Client: The site on my target, phosphoenolpyruvate carboxykinase, mixes greasy side chains with acidic and basic ones, across helices and loops. How does an 84-residue minibinder satisfy such mixed chemistry?

The target is: MAKRLWSVFTEDMDHCYFSGSPYVERHHIFEGRQGYKEKSENRGFVIPLRYDLHPNGASFKATPENQQIDDKLKRMAQEYYEAHYGSREQFRQEFGRNYLD

The starting binder is: SRKERERRKAKALFDEAIELAGRAERLARRQGQTKLADHQRGIRAMIIRLYRRVNSRGLANAEIFVIVNRRIIRELEEEERRLQ

Predicted starting complex, target first:
């Protein structure tokens, strides 16, 4: 069976999780250096987002509101991690920092 | 207490997200965007179900739903004004 992107938040990867828009990209909540993109894929921290909500999307603008969305997505993923995978310290070690207080 | 304040804040945010999704549905349906309206109705129902299952850890979810639904409403209101 082919390996496909998946999400702990939704089985519907073809519509924006928050808006229902069919015009989406599949956003890796943690990405960049240190292999975080792969770690996001392994943990299901992928979420379909309308282009203007996706931090690296074609229509994304670096506004205060959009920066809050990015931060809150990371907090949402850490909340899930601590409920299902491991401790806050294990999260920090795997993803490089703590996003919850 | 801190936990009680967080619960009240989360409830208020979920209530707002539910109301905004309903408003977005009505605006989309008024504009003839039936598919978008049906999606917003589904989003509203999903937010209600999430609130029932979320304990103290749904705050980030609620905040994003509020932000996104406000943006959708602004888009629909702008389109309505341009059509009038």
């Amino acid at each position: 069976m082919a390996k496909r992107l998946w999400s702990v938040f939704t089985e519907d990867m073809d519509h924006c999780y928050f808006s229902g828009s069919p015009y989406v990209e599949r956003h890796h909540i943690f990405e960049g250096r240190q292999g975080y993109k792969e770690k996001s894929e392994n943990r299901g921290f992928v979420i379909p987002l309308r282009y203007d909500l996706h931090p690296n999307g074609a229509s994304f603008k670096a506004t205060p509101e959009n920066q809050q969305i990015d931060d809150k997505l990371k907090r949402m993923a850490q909340e899930y991690y601590e409920a299902h995978y491991g401790s806050r310290e294990q999260f920090r070690q795997e993803f490089g920092r703590n996003y919850l207080d | 207490s801190r936990k009680e304040r967080e619960r009240r804040k989360a409830k208020a945010l979920f209530d707002e997200a539910i109301e905004l999704a309903g408003r977005a549905e009505r605006l989309a349906r008024r504009q003839g965007q039936t598919k978008l309206a049906d999606h917003q109705r589904g989003i509203r129902a999903m937010i209600i179900r999430l609130y029932r299952r979320v304990n103290s850890r749904g705050l980030a979810n609620a905040e994003i739903f509020v932000i996104v639904n406000r943006r959708i409403i602004r888009e629909l209101e702008e389109e309505e004004r341009r059509l009038q």

Consultant: It has to cover nonpolar surface without stranding charges away from water or a partner. Every structure and binding effect here, however plausible, is computed rather than measured. Each design is compared with the parent, the best one so far.

Client: Is the I64->D design a poorer binder than the parent?

Consultant: Yes, it is predicted to be far poorer. In the parent, I64 on the binder's third helix nestles against the target's F18, K72 and L73. With aspartate, no reliable bound arrangement emerges, probably because burying a carboxylate on that greasy patch is costly. I64 stays.

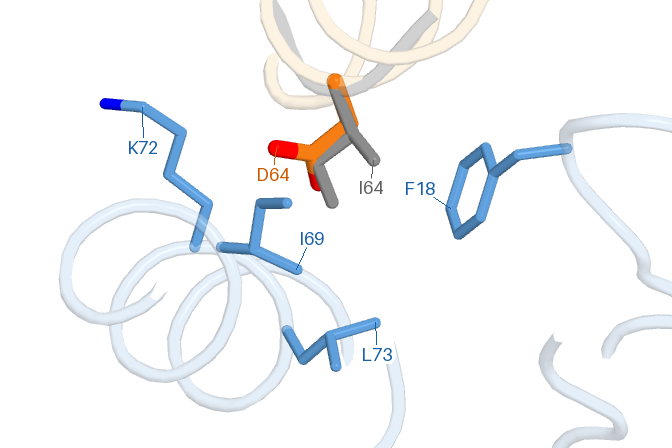
I64->D overlaid on the parent's pose near target F18, I69, K72 and L73, with the old side chain gray, the new one orange and target residues blue. In every panel, a dashed line is a polar contact in that particular model; only those that persist from model to model count as bonds in the text.

Client: Is E75->R favourable or unfavourable for binding?

Consultant: Unfavourable, by prediction. The binder's E75 forms a salt bridge with target R50, although it also lies near the acidic D52. Arginine finds no lasting partner, and the bridges from binder R71 to target D52 and binder R74 to target E65 vanish too. The reversal seems to unsettle a whole charge network, so it is dropped.

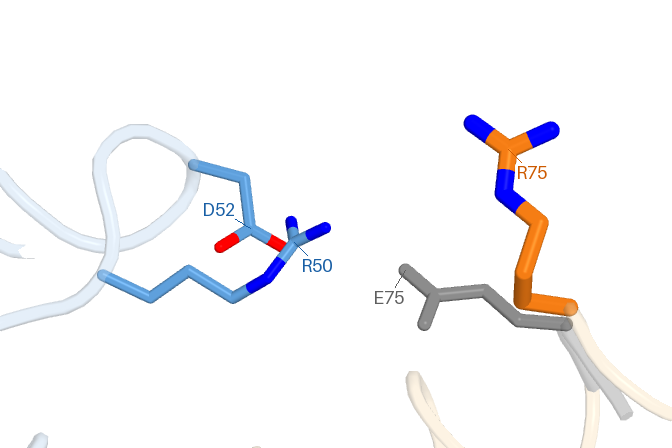
E75->R beside target R50 and D52.

Client: Suppose I67->N were introduced. What would happen to binding?

Consultant: It would probably weaken greatly. The binder's I67 rests on the target's E65 and I69, and with asparagine the complex cannot be placed with confidence. A polar amide is presumably a poor cover for that helix surface. Isoleucine remains.

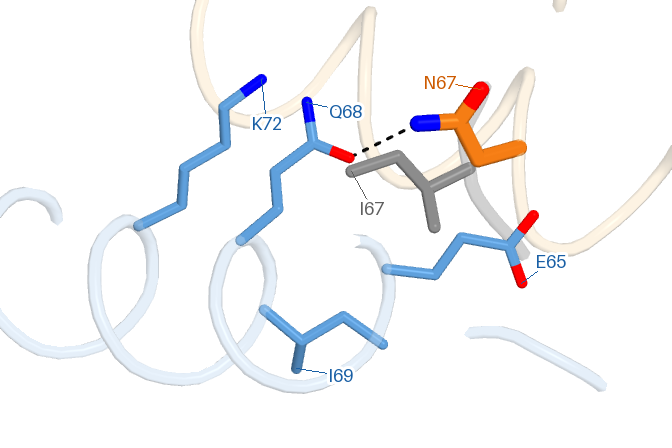
I67->N with target E65, Q68, I69 and K72.

Client: Does R57->K make a poorer binder?

Consultant: No, an equivalent one in the model. Either side chain at this binder loop position only grazes target E79, and the positive charge is preserved. The parent is unchanged.

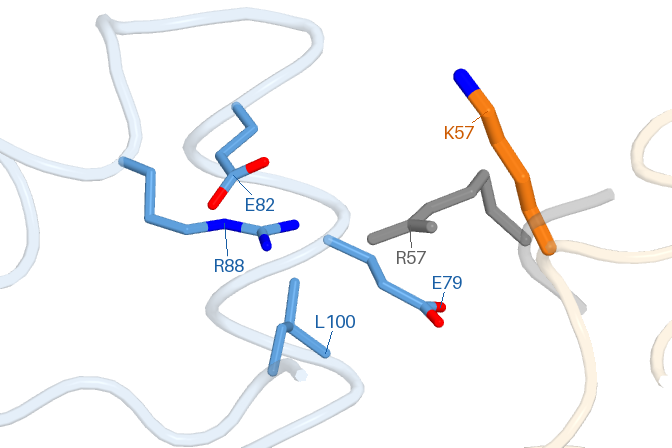
R57->K near target E79, E82, R88 and L100.

Client: Is F65->W favourable for binding?

Consultant: It is computed to be unfavourable. Tryptophan lies against the target's Y17 and F18, as the binder's phenylalanine does, but the surroundings shift. Binder I43 and V68 leave target S19 while H39 reaches it, and binder A60 and R71 pick up target R75 and L53. The larger ring may nudge the binder out of position, and it is not kept.

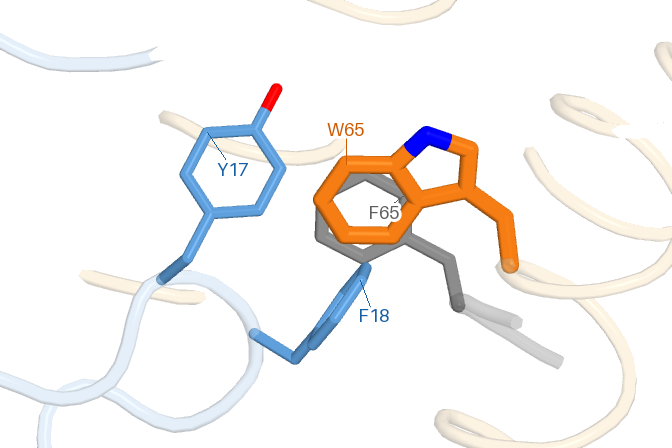
F65->W against target Y17 and F18.

Client: Suppose we make F65->Y. What happens?

Consultant: Binding would probably weaken. Tyrosine keeps target F18 but loses Y17, and binder H39 again replaces I43 on target S19. Even an added hydroxyl may be too much bulk here, so the parent stands.

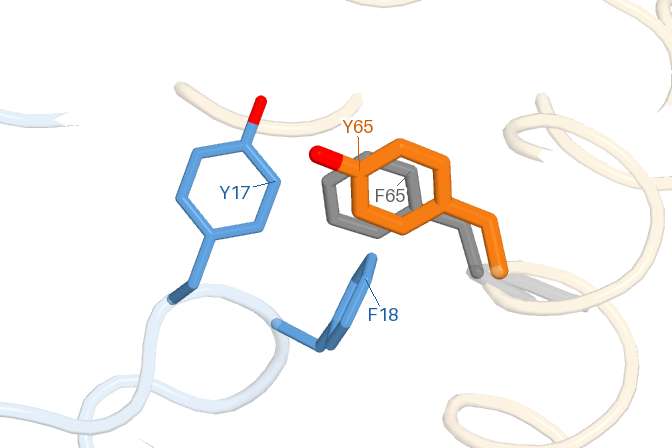
F65->Y against target Y17 and F18.

Client: Is the F65->H design a poorer binder?

Consultant: No, it is predicted to be better, and it becomes the parent. Histidine holds target F18, and binder A60 gains contact with target R75. Like tyrosine it lets go of Y17, so that contact cannot separate these outcomes. My inference is that size matters: both larger rings fare worse than phenylalanine, and the smaller one fares better.

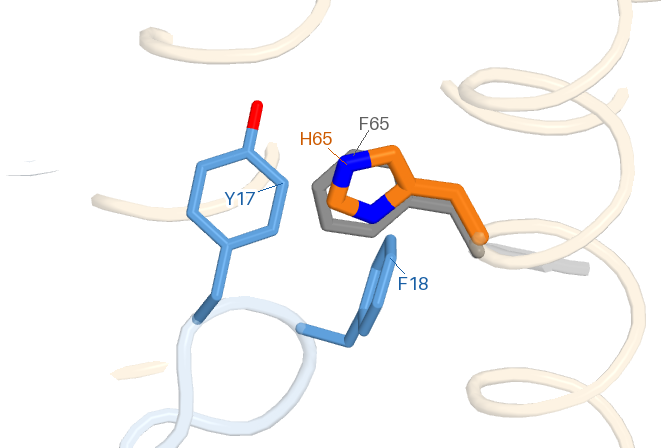
F65->H against target Y17 and F18.

Client: Does N61->Y help or hurt binding?

Consultant: It hurts, in the prediction. The binder's N61 hydrogen-bonds to target Y17 and touches M76. Tyrosine touches both but gives up the hydrogen bond, and binder I67 loses target K72. Ring contact apparently does not replace a well-placed amide, so N61 stays.

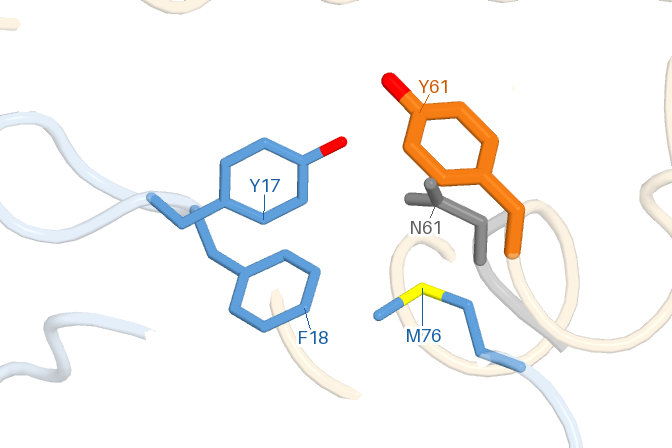
N61->Y among target Y17, F18 and M76.

Client: What would G58->Q do to binding?

Consultant: It would likely improve it. Glycine, in the binder's loop before the third helix, just brushes target E79, while glutamine lightly reaches M76, E79 and Y80. The backbone of neighbouring binder L59 gains a hydrogen bond to E79, though binder R71 loses one to the backbone of target D52. The benefit may come from settling the start of the helix. This is the new parent.

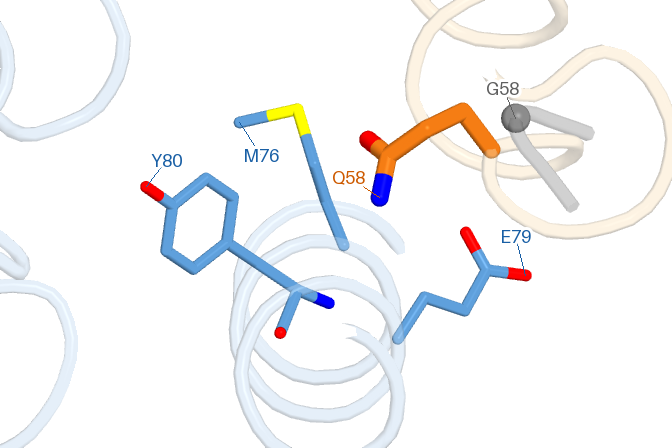
G58->Q near target M76, E79 and Y80.

Client: Is the I64->K design a poorer binder?

Consultant: Yes, it is expected to be far poorer. Isoleucine's fit against target F18, K72 and L73 gives way to no dependable docking at all. Since aspartate does the same, this spot seems to reject charge of either sign. I64 is retained.

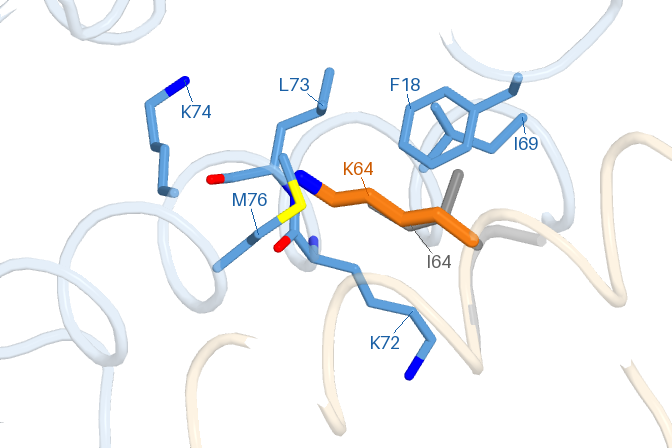
I64->K overlaid on the parent's pose, with target F18, I69, K72, L73, K74 and M76.

Client: Is E63->G favourable or unfavourable?

Consultant: Strongly unfavourable, as modelled. The binder's E63 both lies along target K72 and forms a salt bridge with it, whereas glycine hardly reaches it. Binder I43 and V68 also slip off target S19, which H39 now touches. Glycine may loosen the helix as well as remove the charge pair. E63 stays.

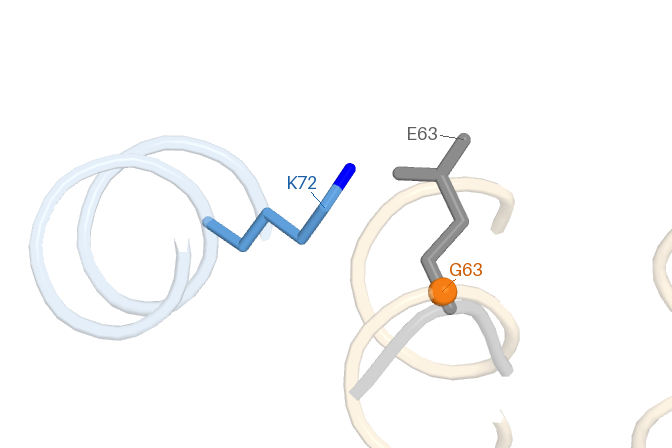
E63->G beside target K72.

Client: Suppose A60->S were introduced. How would binding respond?

Consultant: It would probably weaken sharply. The binder's A60 tucks against target K72, R75 and M76, with its backbone hydrogen-bonded to E79. Serine keeps only R75, and binder I43 loses target S19. A hydroxyl probably sits badly in this close, largely nonpolar contact, so alanine remains.

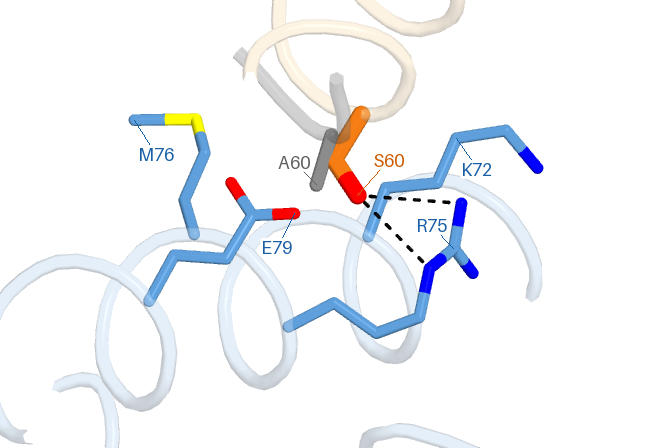
A60->S among target K72, R75, M76 and E79.

Client: Does I43->R give a poorer binder?

Consultant: No, the predicted binding is about equal. I43, on the binder's second helix, touches target S19. Arginine spreads over F18, S19 and G20 and hydrogen-bonds to the backbone of F18 and S19. Those gains may be offset by the cost of immobilising and dehydrating a long, charged side chain. The swap is not adopted.

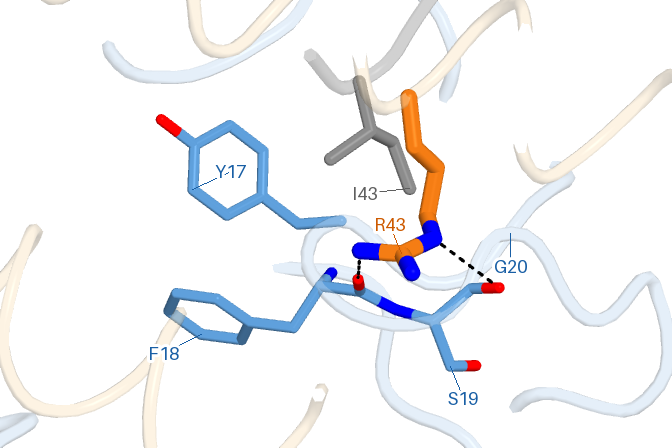
I43->R along target Y17, F18, S19 and G20.

Client: Is E75->F good or bad for binding?

Consultant: Very bad, according to the prediction. Phenylalanine finds no stable contact, so the bridge to target R50 goes, as does the one from binder R71 to target D52. Binder H39 gains target S19 and G20 while I43 loses S19. Both replacements at binder position 75 break these bridges, which suggests the acid holds the network together. It stays.

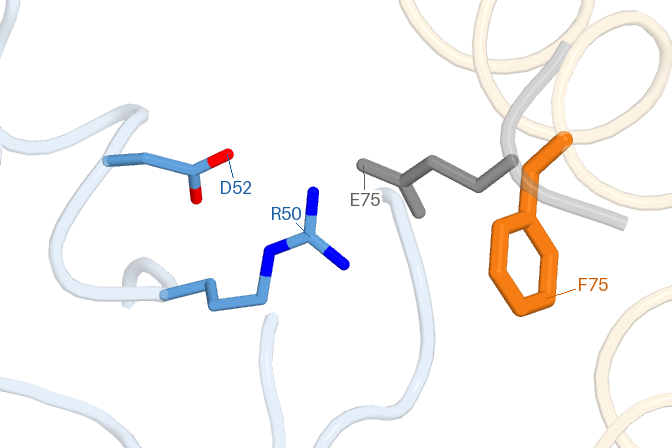
E75->F beside target R50 and D52.

Client: Suppose we introduce L59->F. What then?

Consultant: Probably little change in binding. This binder residue hydrogen-bonds to target E79 through its backbone, which phenylalanine does equally well. Elsewhere, binder H39 gains target S19 and G20, while I43 and V68 lose S19 and binder M46 loses target Y17, with no evident net effect. Leucine is kept.

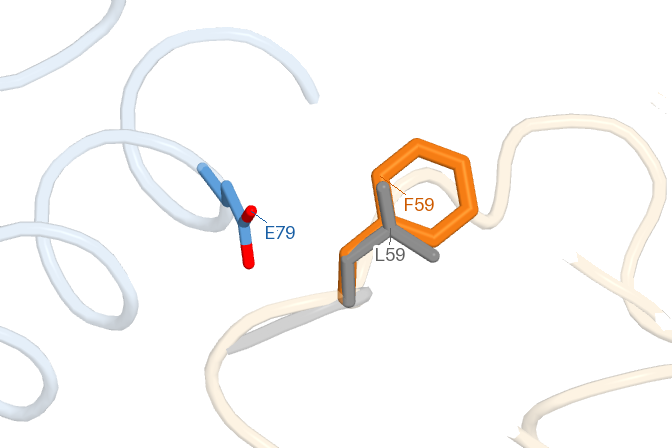
L59->F near target E79.

Client: Is the A60->Q design a poorer binder?

Consultant: Yes, poorer by prediction. Glutamine touches target R75, M76 and E79, but lacks alanine's contact with K72 and its backbone hydrogen bond to E79. The smaller serine costs even more, so bulk alone is no explanation, and polarity may be the shared problem. A60 stays.

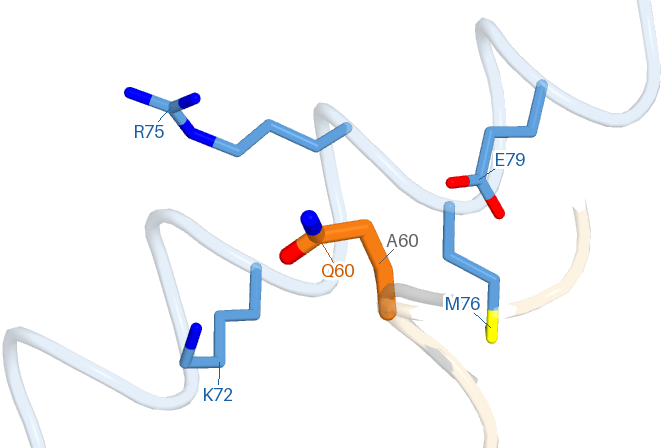
A60->Q among target K72, R75, M76 and E79.

Client: Is N69->M favourable or unfavourable?

Consultant: Favourable in the model, and it is carried forward. The binder's N69 has no persistent contact, and methionine only skims target F18. Binder H39 gains a hydrogen bond to the backbone of target G20 and touches P22, and binder I43 reaches G20, while A60 loses target K72. The direct contact explains little; methionine may help seat the binder's second helix against the target loop.

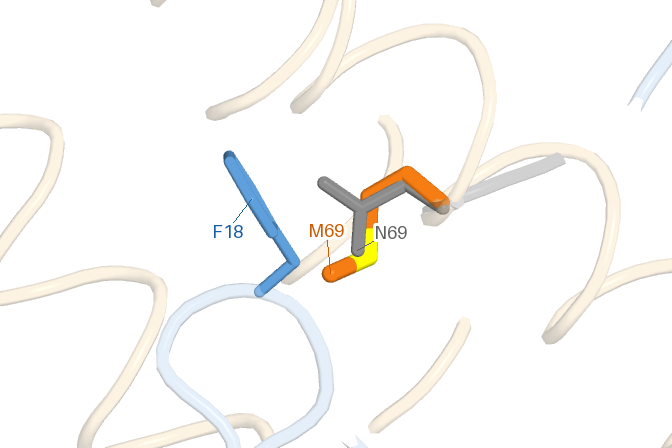
N69->M near target F18.

Client: Which design is best overall?

Consultant: The one with F65->H + G58->Q + N69->M. It is predicted to bind far better than the start, with a confidently modelled interface.

Its sequence is: SRKERERRKAKALFDEAIELAGRAERLARRQGQTKLADHQRGIRAMIIRLYRRVNSRQLANAEIHVIVMRRIIRELEEEERRLQ

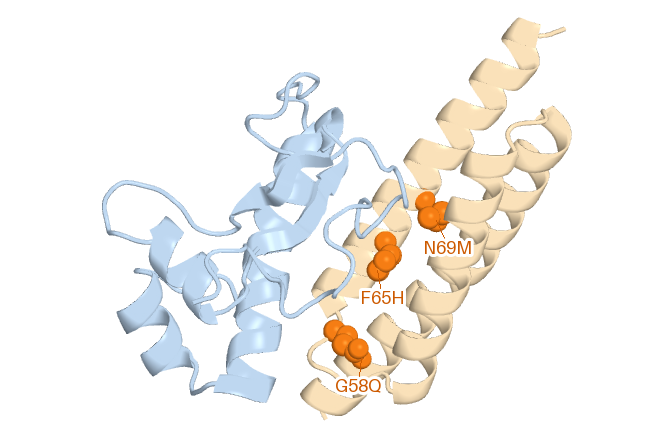
The whole final complex, target pale blue and binder pale orange, with side chains that differ from the start as orange spheres.

Client: So what does this target want from a binder?

Consultant: The predictions favor a nonpolar centre along the binder's third helix: I64 on target F18, K72 and L73, I67 on the helix around target I69, and a small alanine at 60 against target R75 and M76. Binder V68 adds cover over target F18, S19 and L53, though no swap tests it. Beside target Y17 and F18, they favor a compact histidine at 65 and a hydrogen-bonding asparagine at 61.

Around that centre they favor matched charges, with binder E63 on target K72 and binder E75 on target R50, alongside binder R71 and R74 facing the target's acidic D52 and E65. At the edges, glutamine at 58 and methionine at 69 seem to help indirectly, while binder positions 43, 57 and 59 tolerate the swaps tried.

They argue against charge at 64, polar replacements at 60 or 67, bulkier rings at 61 or 65, and removing the acids at 63 or 75. Extra contacts alone do not guarantee better predicted binding.